Editing a nanobody against a cyanobacterial FHA domain protein

The starting design is a 125-residue nanobody that meets its target, an FHA domain protein from Cyanobacteriota, with all three CDR loops and part of its framework. The structures here are computed, and so is every verdict on binding; nothing is measured.

Target sequence: MLNLPPSNNSGDRALQFLKSYPAISRSLLLDCGHDIDKISTLVEPILEAPKRCAASYYIQAVTTGRTAFLTTNLPSPNQAQLTAIASTWLIGRSRNCAIEFPHPSVSRCHAVIGHSPSEGFYLMDVGSSNGTFLNGEQLPVLERRSLEDGNSIAFSHLPVEFFVVSMKDGFTDWGETTCAG

Starting nanobody: QVQLVETGGGLVQTGGSLRLSCKASGRTSNTYMYGWFRQAPGKERDFVAKIKVISGSTTYADSVKGRFTISRDNASNMVYLLMNNLKPEDTAVYYCAARSRGPYYGGYISFKDYWGQGTQVTVSS

This is the structural model for those sequences.
Amino acid sequence: MLNLPPSNNSGDRALQFLKSYPAISRSLLLDCGHDIDKISTLVEPILEAPKRCAASYYIQAVTTGRTAFLTTNLPSPNQAQLTAIASTWLIGRSRNCAIEFPHPSVSRCHAVIGHSPSEGFYLMDVGSSNGTFLNGEQLPVLERRSLEDGNSIAFSHLPVEFFVVSMKDGFTDWGETTCAG
Amino acid sequence: QVQLVETGGGLVQTGGSLRLSCKASGRTSNTYMYGWFRQAPGKERDFVAKIKVISGSTTYADSVKGRFTISRDNASNMVYLLMNNLKPEDTAVYYCAARSRGPYYGGYISFKDYWGQGTQVTVSS
């Protein structure tokens, strides 16, 4: 995903992204009116996550409003991966998690990141042994907390930076007319 | 931080042609479309044409479709508006415009529009 071939051209990077992730691409194309120029405005900040991250690990949430997915360099700082499109993503040591974090202090089912149109992104501890922390404060089990760009997460004592890339639905380019509903 | 400078305006008779040029400079790497707008005296600024940077897709206002052509030279960062079969109602100040991806505000993608100072086009009867 974020291990795309080198390119100096934003159009090429956008096309390479779409080619590499067909399921996500179909949803993004629909959301952006099949406009590669709009898709490029989304893809460029997605590719910037490694440069933003001061810690070893990040999780980056991406949404168009209708479509949401996560990118992360977990479990390997030098490799980035994408999740499937969903509204909830389980994080933990289990291979069945949407994000596998195979550290002994991380529970098999440790935490969930979720997304809804009304709530945005949120974090919830799902019964971890060593706790889930947001900006230094431990989350009560099964209580949702809002996630925002630049938040600091810890699973057990292991820090993960959280980033958001969000595109507003319905952004209208010059000369476009919206259909009557 | 995009700067736009228009040239090529002037006086032309009905039925004539002009080509407007717009030099784009500064931080253009985030710009995804360019366009032309026009403003006649006492009127609001009206959309004329746009061109998308990556796809090359063009869109025209109905009033100019078939008469005007927008184009772009990627290497020189020049945007052009070729205006044929000009009519007196085309008389206006013509503005080059650019729309770029703006800075993040809490993770939300935003856009910023940049405008040139304009060039006068006058079409005489």

Residues are numbered sequentially along each chain, not by an antibody scheme. The nanobody's Met33, Phe37, Phe47, Lys50, Ala97, Arg99 and Asp113 gather around target Trp174, which sits in an acidic loop. CDR2 hydrogen-bonds to target Asp37 on a helix, while CDR3 lies over target Thr41 and Pro45 and pairs its backbone with a strand at target Ser166. Every edit is to the nanobody, and each candidate is built from the current lead, the best design so far.

1. In CDR3, Arg99 contacts target Thr172, Asp173 and Trp174, while Ile109 nestles among target Leu42, Pro45 and Met167 and bonds to the Ser166 backbone. If we introduce Arg99Asn/Ile109Pro, does binding go down? Prediction: yes, it drops sharply. No reliable pose emerges. Proline cannot donate a backbone hydrogen bond and asparagine lacks arginine's charge, so either edit could be responsible.

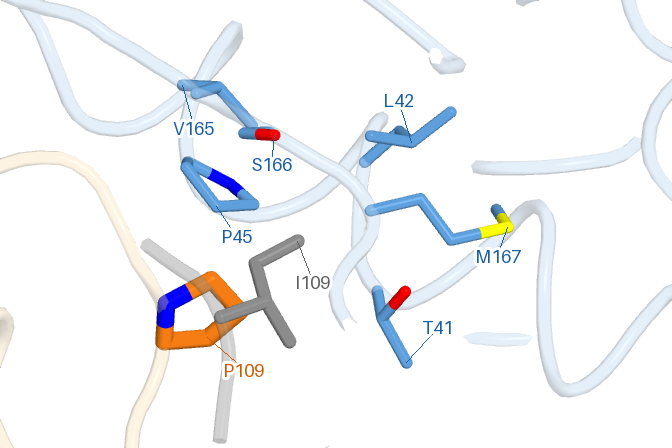
Ile109Pro near target Leu42, Pro45 and Ser166, with the old side chain gray, the new one orange and target residues blue. Dashes in these pictures mark polar contacts in a single prediction; only those that persist from model to model count as bonds in the text.

2. Met33 in CDR1 rests against target Asp173 and Trp174, and Gly107 in CDR3 pairs with the backbone of target Ser166. Is binding lower or higher after Met33Ala/Gly107Met? Prediction: lower. Alanine only grazes the tryptophan, and Met107 loses the backbone bond. Both losses plausibly count.

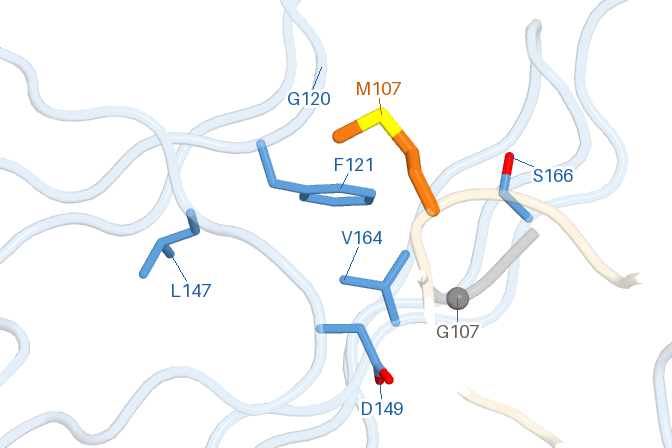
Gly107Met beside target Asp149, Val164 and Ser166.

3. Lys52 in CDR2 forms salt bridges with target Asp35 and Asp173. Does the Lys52Arg variant bind more tightly than the current lead? Prediction: no, less tightly. Arginine keeps both bridges, so the contacts leave the drop unexplained. Its broader tip may fit this acidic site less well.

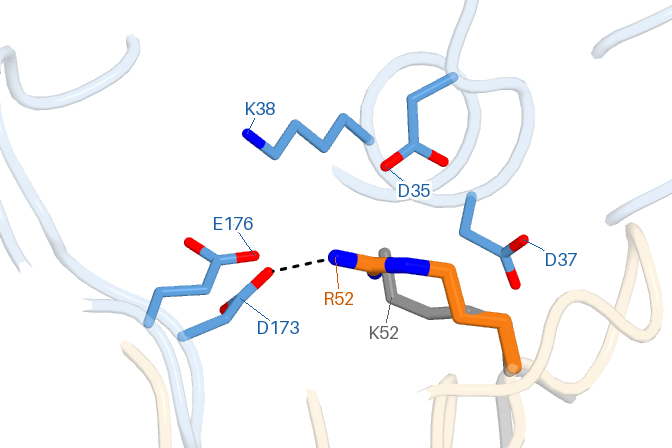
Lys52Arg among target Asp35, Asp37 and Asp173.

4. Lys50 in CDR2 lies against target Trp174, bonds to its backbone and pairs with target Glu176. Phe111 in CDR3 touches target Thr41 and Phe171. With Lys50Arg/Phe111Met, does binding fall? Prediction: no, it goes up, and this becomes the current lead. Arg50 keeps the tryptophan contacts, though not the salt bridge in this model, and Met111 retains phenylalanine's partners. Binder Thr59 now reaches target Gly175. The fit may be subtly better, but neither edit can claim the gain alone.

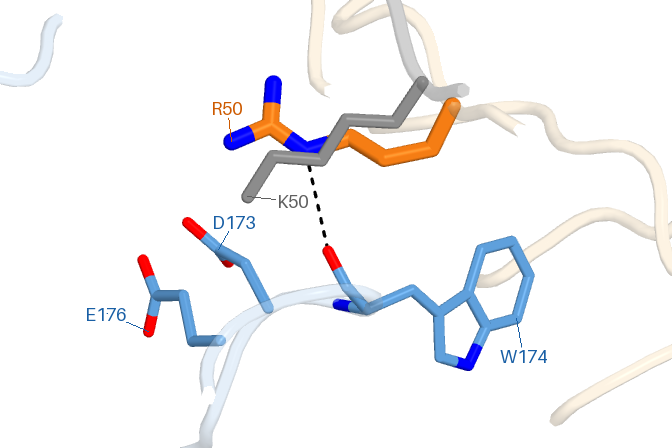
Lys50Arg beside target Asp173, Trp174 and Glu176.

5. Ile54 in CDR2 tucks against target Gly11, Ile36 and Asp37. Does Ile54Lys lower or raise binding? Prediction: it lowers it. Lysine gains a salt bridge with target Glu44 but leaves Gly11 and Ile36. An exposed charge pair is probably poor compensation for that snug nonpolar contact.

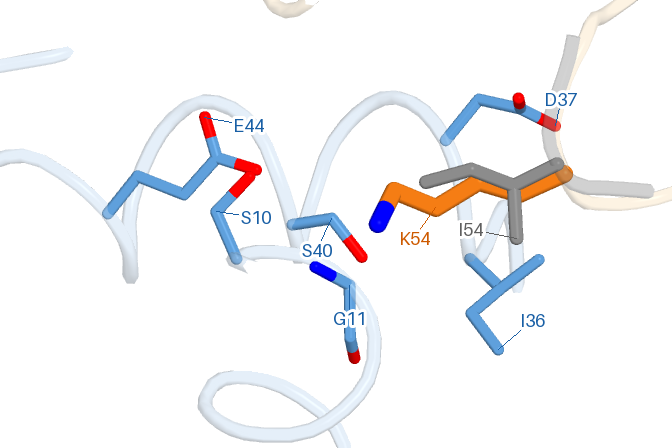
Ile54Lys with target Gly11, Ile36, Asp37 and Glu44.

6. Lys52 bridges target Asp35 and Asp173, while Arg99 bonds to the backbone of target Thr172 and leans on Trp174. Does Lys52Arg/Arg99Leu bind more tightly than the current lead? Prediction: no, less tightly. Leucine touches both of Arg99's partners without the hydrogen bond, and binder Tyr32 loses its bond to target Asp173. Since Lys52Arg is unfavorable alone, leucine's share is unclear.

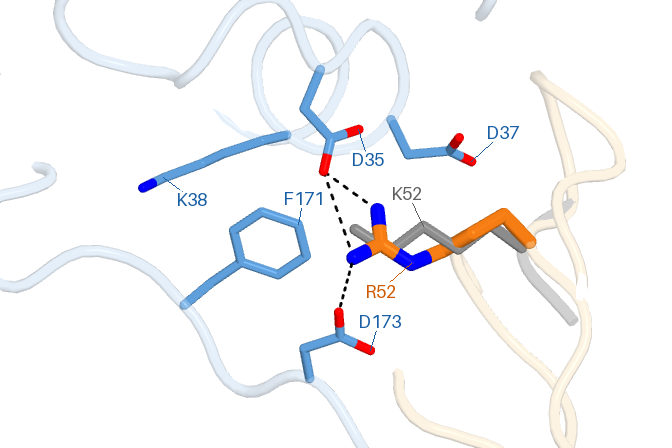
Lys52Arg near target Asp35, Lys38 and Asp173.

7. In CDR3, Arg101 lies across target Thr41 and Pro45, and Tyr108 touches target Ser166. If we introduce Arg101Lys/Tyr108Phe, does binding go down? Prediction: yes, it drops. Phe108 keeps its contact, but Lys101 merely brushes the helix, and binder Ile109 loses packing against target Pro45 and Ser166. The loop seems to sit more loosely.

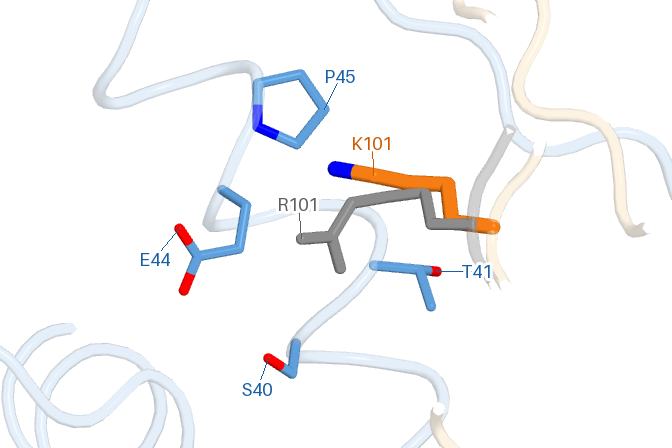
Arg101Lys beside target Thr41, Glu44 and Pro45.

8. Arg50 holds target Trp174, and Lys52 sits between target Asp35 and Asp173. Is binding lower or higher after Arg50Thr/Lys52Glu? Prediction: much lower. The model finds no convincing pose. Glutamate would put a negative charge among aspartates, and threonine would offer the tryptophan less cover; both may contribute.

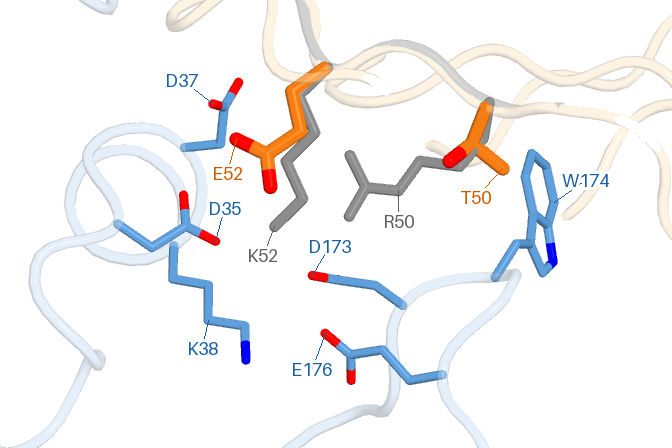
Arg50Thr/Lys52Glu laid onto the earlier design's pose, near target Asp35, Asp173 and Trp174.

9. Met33 presses on target Asp173 and Trp174, while Ser55 in CDR2 hydrogen-bonds to target Asp37 through backbone and side chain. Does Met33Tyr/Ser55His bind more tightly than the current lead? Prediction: no, far less tightly. No trustworthy pose remains to inspect. Each edit puts a rigid ring in place of a slimmer side chain, so crowding is a reasonable guess.

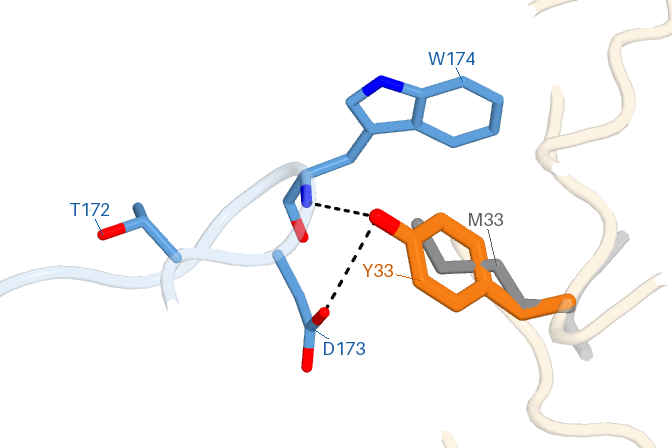
Met33Tyr beside target Thr172, Asp173 and Trp174.

10. Arg101 touches target Thr41 and Pro45, and Tyr104 in CDR3 touches target Pro45, Arg52 and Val165. With Arg101Ile/Tyr104Ile, does binding fall? Prediction: no, it holds about steady, and the lead is unchanged. Both isoleucines keep contact with Pro45, suggesting that nonpolar packing can serve on this face of the target.

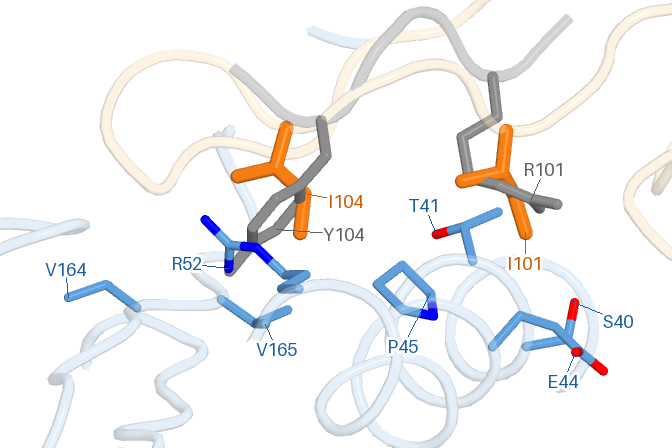
Arg101Ile/Tyr104Ile near target Thr41, Glu44, Pro45 and Arg52.

11. Ala98, at the base of CDR3, scarcely reaches target Trp174, while Arg99 lies against it and bonds to the backbone of target Thr172. Is binding lower or higher after Ala98Val/Arg99Lys? Prediction: higher, and both edits carry forward. Lysine keeps the tryptophan contact but loses the bond, and valine stays peripheral. The contacts do not explain the gain, though valine might brace the loop.

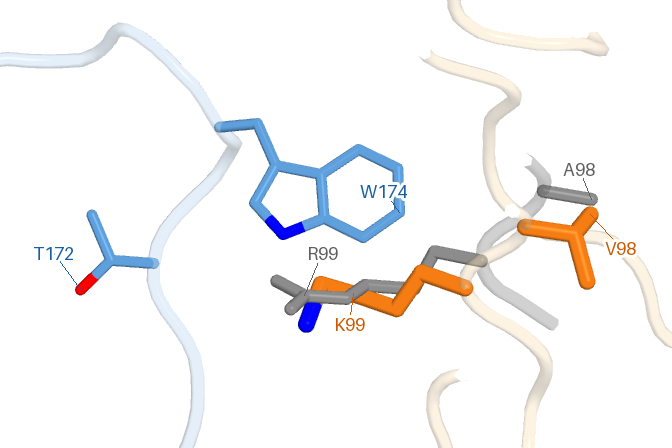
Ala98Val/Arg99Lys near target Thr172 and Trp174.

12. Tyr34 in CDR1 is marginal to target Trp174, and Gly107 pairs with the backbone of target Ser166. Does Tyr34Phe/Gly107Asp bind more tightly than the current lead? Prediction: no, less tightly. Phe34 stays marginal, but the pose shifts and Asp107 finds no stable partner. As with methionine, the backbone bond disappears, hinting that this spot needs glycine's small size or flexibility.

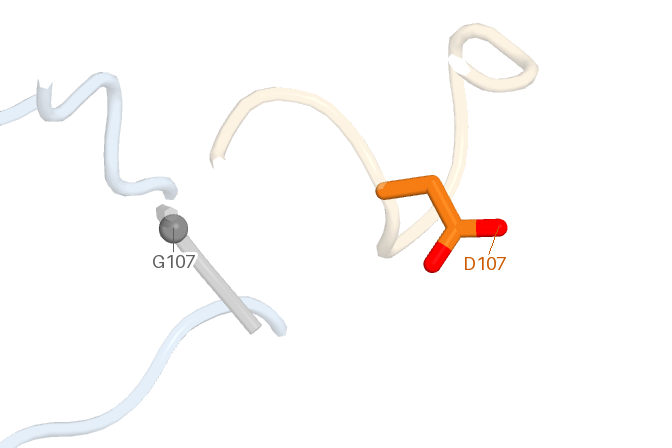
Gly107Asp, with the old binder laid onto the new pose and no target residue close enough to draw.

13. Arg50 lies along target Trp174 and bonds to its backbone. If we introduce Arg50Tyr, does binding go down? Prediction: no, it stays about level, so Arg50 remains. Tyrosine gives up the bond but packs against target Asp173 and Trp174, and binder Asp113 regains a hydrogen bond to the tryptophan. A broad, flat group may matter more here than charge.

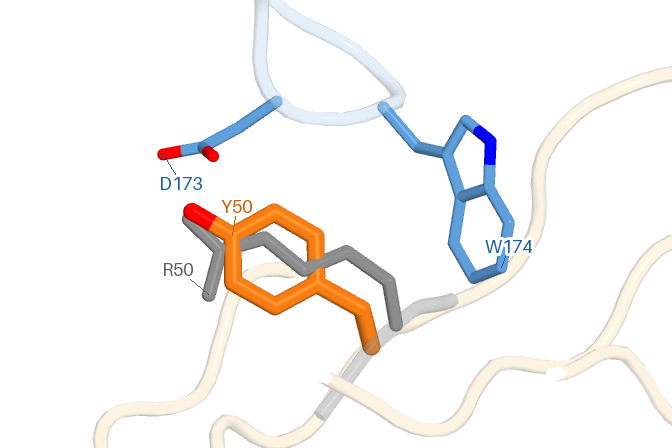
Arg50Tyr against target Asp173 and Trp174.

14. Tyr32 in CDR1 spans target Asp37, Lys38 and Phe171 and hydrogen-bonds to Asp173, which also pairs with binder Lys52. Is binding lower or higher after Tyr32Ser/Lys52Arg? Prediction: much lower. Serine loses nearly all those contacts. Arg52 adds a bridge to target Glu176 but approaches the positive target Lys38. The drop exceeds that of Lys52Arg alone in an earlier lead, suggesting that the missing ring matters.

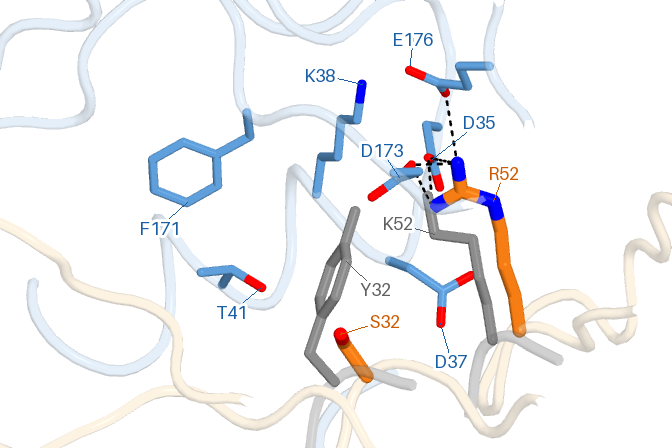
Tyr32Ser/Lys52Arg among target Asp37, Lys38, Phe171 and Asp173.

15. Ile54 fits against target Ser10, Gly11, Ile36 and Asp37, while Asp113 in CDR3 only skims target Trp174. Does Ile54Arg/Asp113Glu bind more tightly than the current lead? Prediction: no, far less tightly. Glu113 hydrogen-bonds to the tryptophan and Arg54 pairs with target Glu44. Like lysine, however, arginine abandons Gly11 and Ile36, which probably accounts for part of the loss.

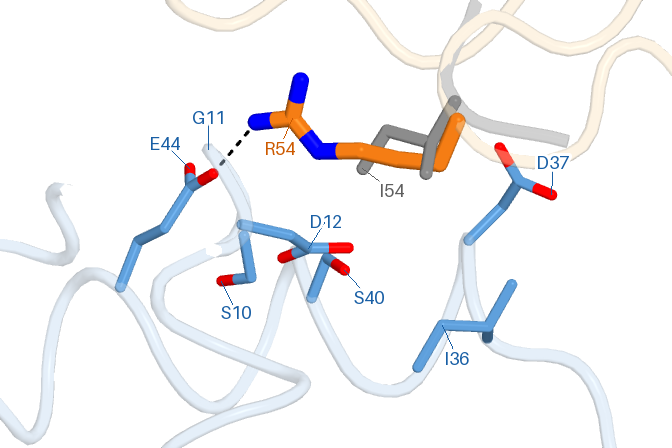
Ile54Arg with target Gly11, Ile36, Asp37 and Glu44.

16. Arg50 bonds to the backbone of target Trp174, and Ser55 bonds to target Asp37. With Arg50Leu/Ser55Leu, does binding fall? Prediction: yes, steeply. Leu50 still touches the tryptophan and Leu55 meets target Ile36, but their hydrogen bonds are gone. Because tyrosine at 50 manages without its bond, suspicion falls on losing Ser55, though no candidate isolates it.

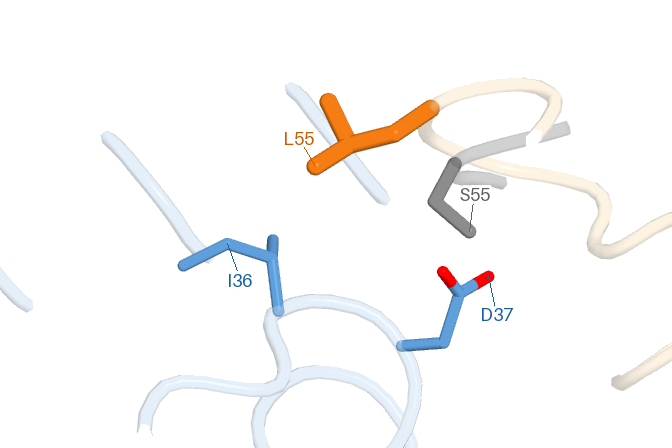
Ser55Leu beside target Ile36 and Asp37.

17. Ile54 contacts target Ser10, Gly11, Ile36 and Asp37, and Val98 sits at the fringe of target Trp174. Is binding lower or higher after Ile54Leu/Val98Ala? Prediction: lower. Leucine loses only Ser10, alanine remains peripheral, and binder Arg101 slips off target Thr41. Either isoleucine's shape or valine's support could be what is missing.

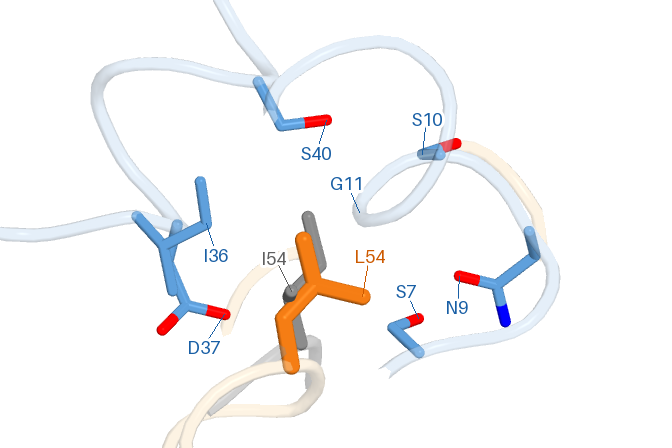
Ile54Leu near target Ser10, Gly11, Ile36 and Asp37.

18. Tyr104 rests on target Pro45 and Val165. Does the Tyr104Leu variant bind more tightly than the current lead? Prediction: yes, more tightly, and it takes the lead. Leucine keeps only Pro45, but binder Tyr32 now meets target Thr41 and Arg101 returns to Pro45. A smaller side chain may let its neighbors settle onto the helix, although the neutral pairing of isoleucines at 101 and 104 suggests that shape or context also counts.

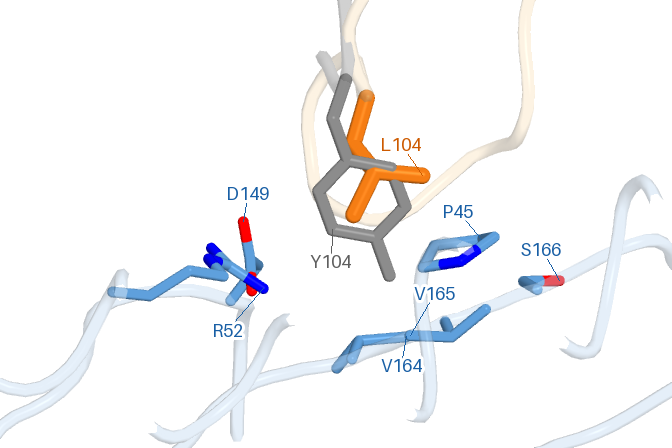
Tyr104Leu near target Pro45, Arg52 and Val165.

The best design overall carries Lys50Arg/Ala98Val/Arg99Lys/Tyr104Leu/Phe111Met. It has a confidently modeled interface and is predicted to bind far better than the start.

Final nanobody: QVQLVETGGGLVQTGGSLRLSCKASGRTSNTYMYGWFRQAPGKERDFVARIKVISGSTTYADSVKGRFTISRDNASNMVYLLMNNLKPEDTAVYYCAVKSRGPLYGGYISMKDYWGQGTQVTVSS

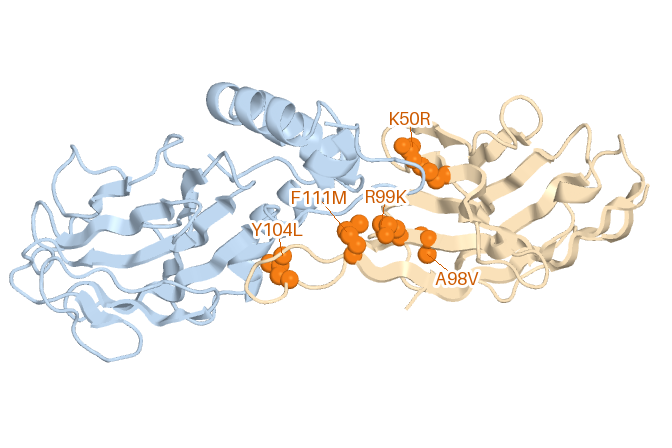
The final complex, with the target pale blue, the binder pale orange and side chains that differ from the start as orange spheres.

So what does this target want? Around target Trp174 and its acidic neighbors, the predictions favor Met33, an aromatic Tyr32 and a broad arginine or tyrosine at 50, with framework Phe37 and Phe47 (never varied) completing the cradle. They prefer lysine to arginine at 52, between target Asp35 and Asp173. Near target Ile36 and Asp37, they favor nonpolar Ile54 and a small, hydrogen-bonding Ser55.

In CDR3, they favor keeping Gly107 and Ile109 paired with the target strand at Ser166, and placing leucine at 104 against target Pro45. Val98, Lys99 and Met111 belong to the preferred design too, though each arrives with a partner edit. Much of the evidence comes in such pairs, but it argues against negative charge at 52, long charged side chains at 54, bulk at 55, any side chain at 107 and proline at 109. Above all, the predictions discourage trading close packing or backbone hydrogen bonds for an extra salt bridge.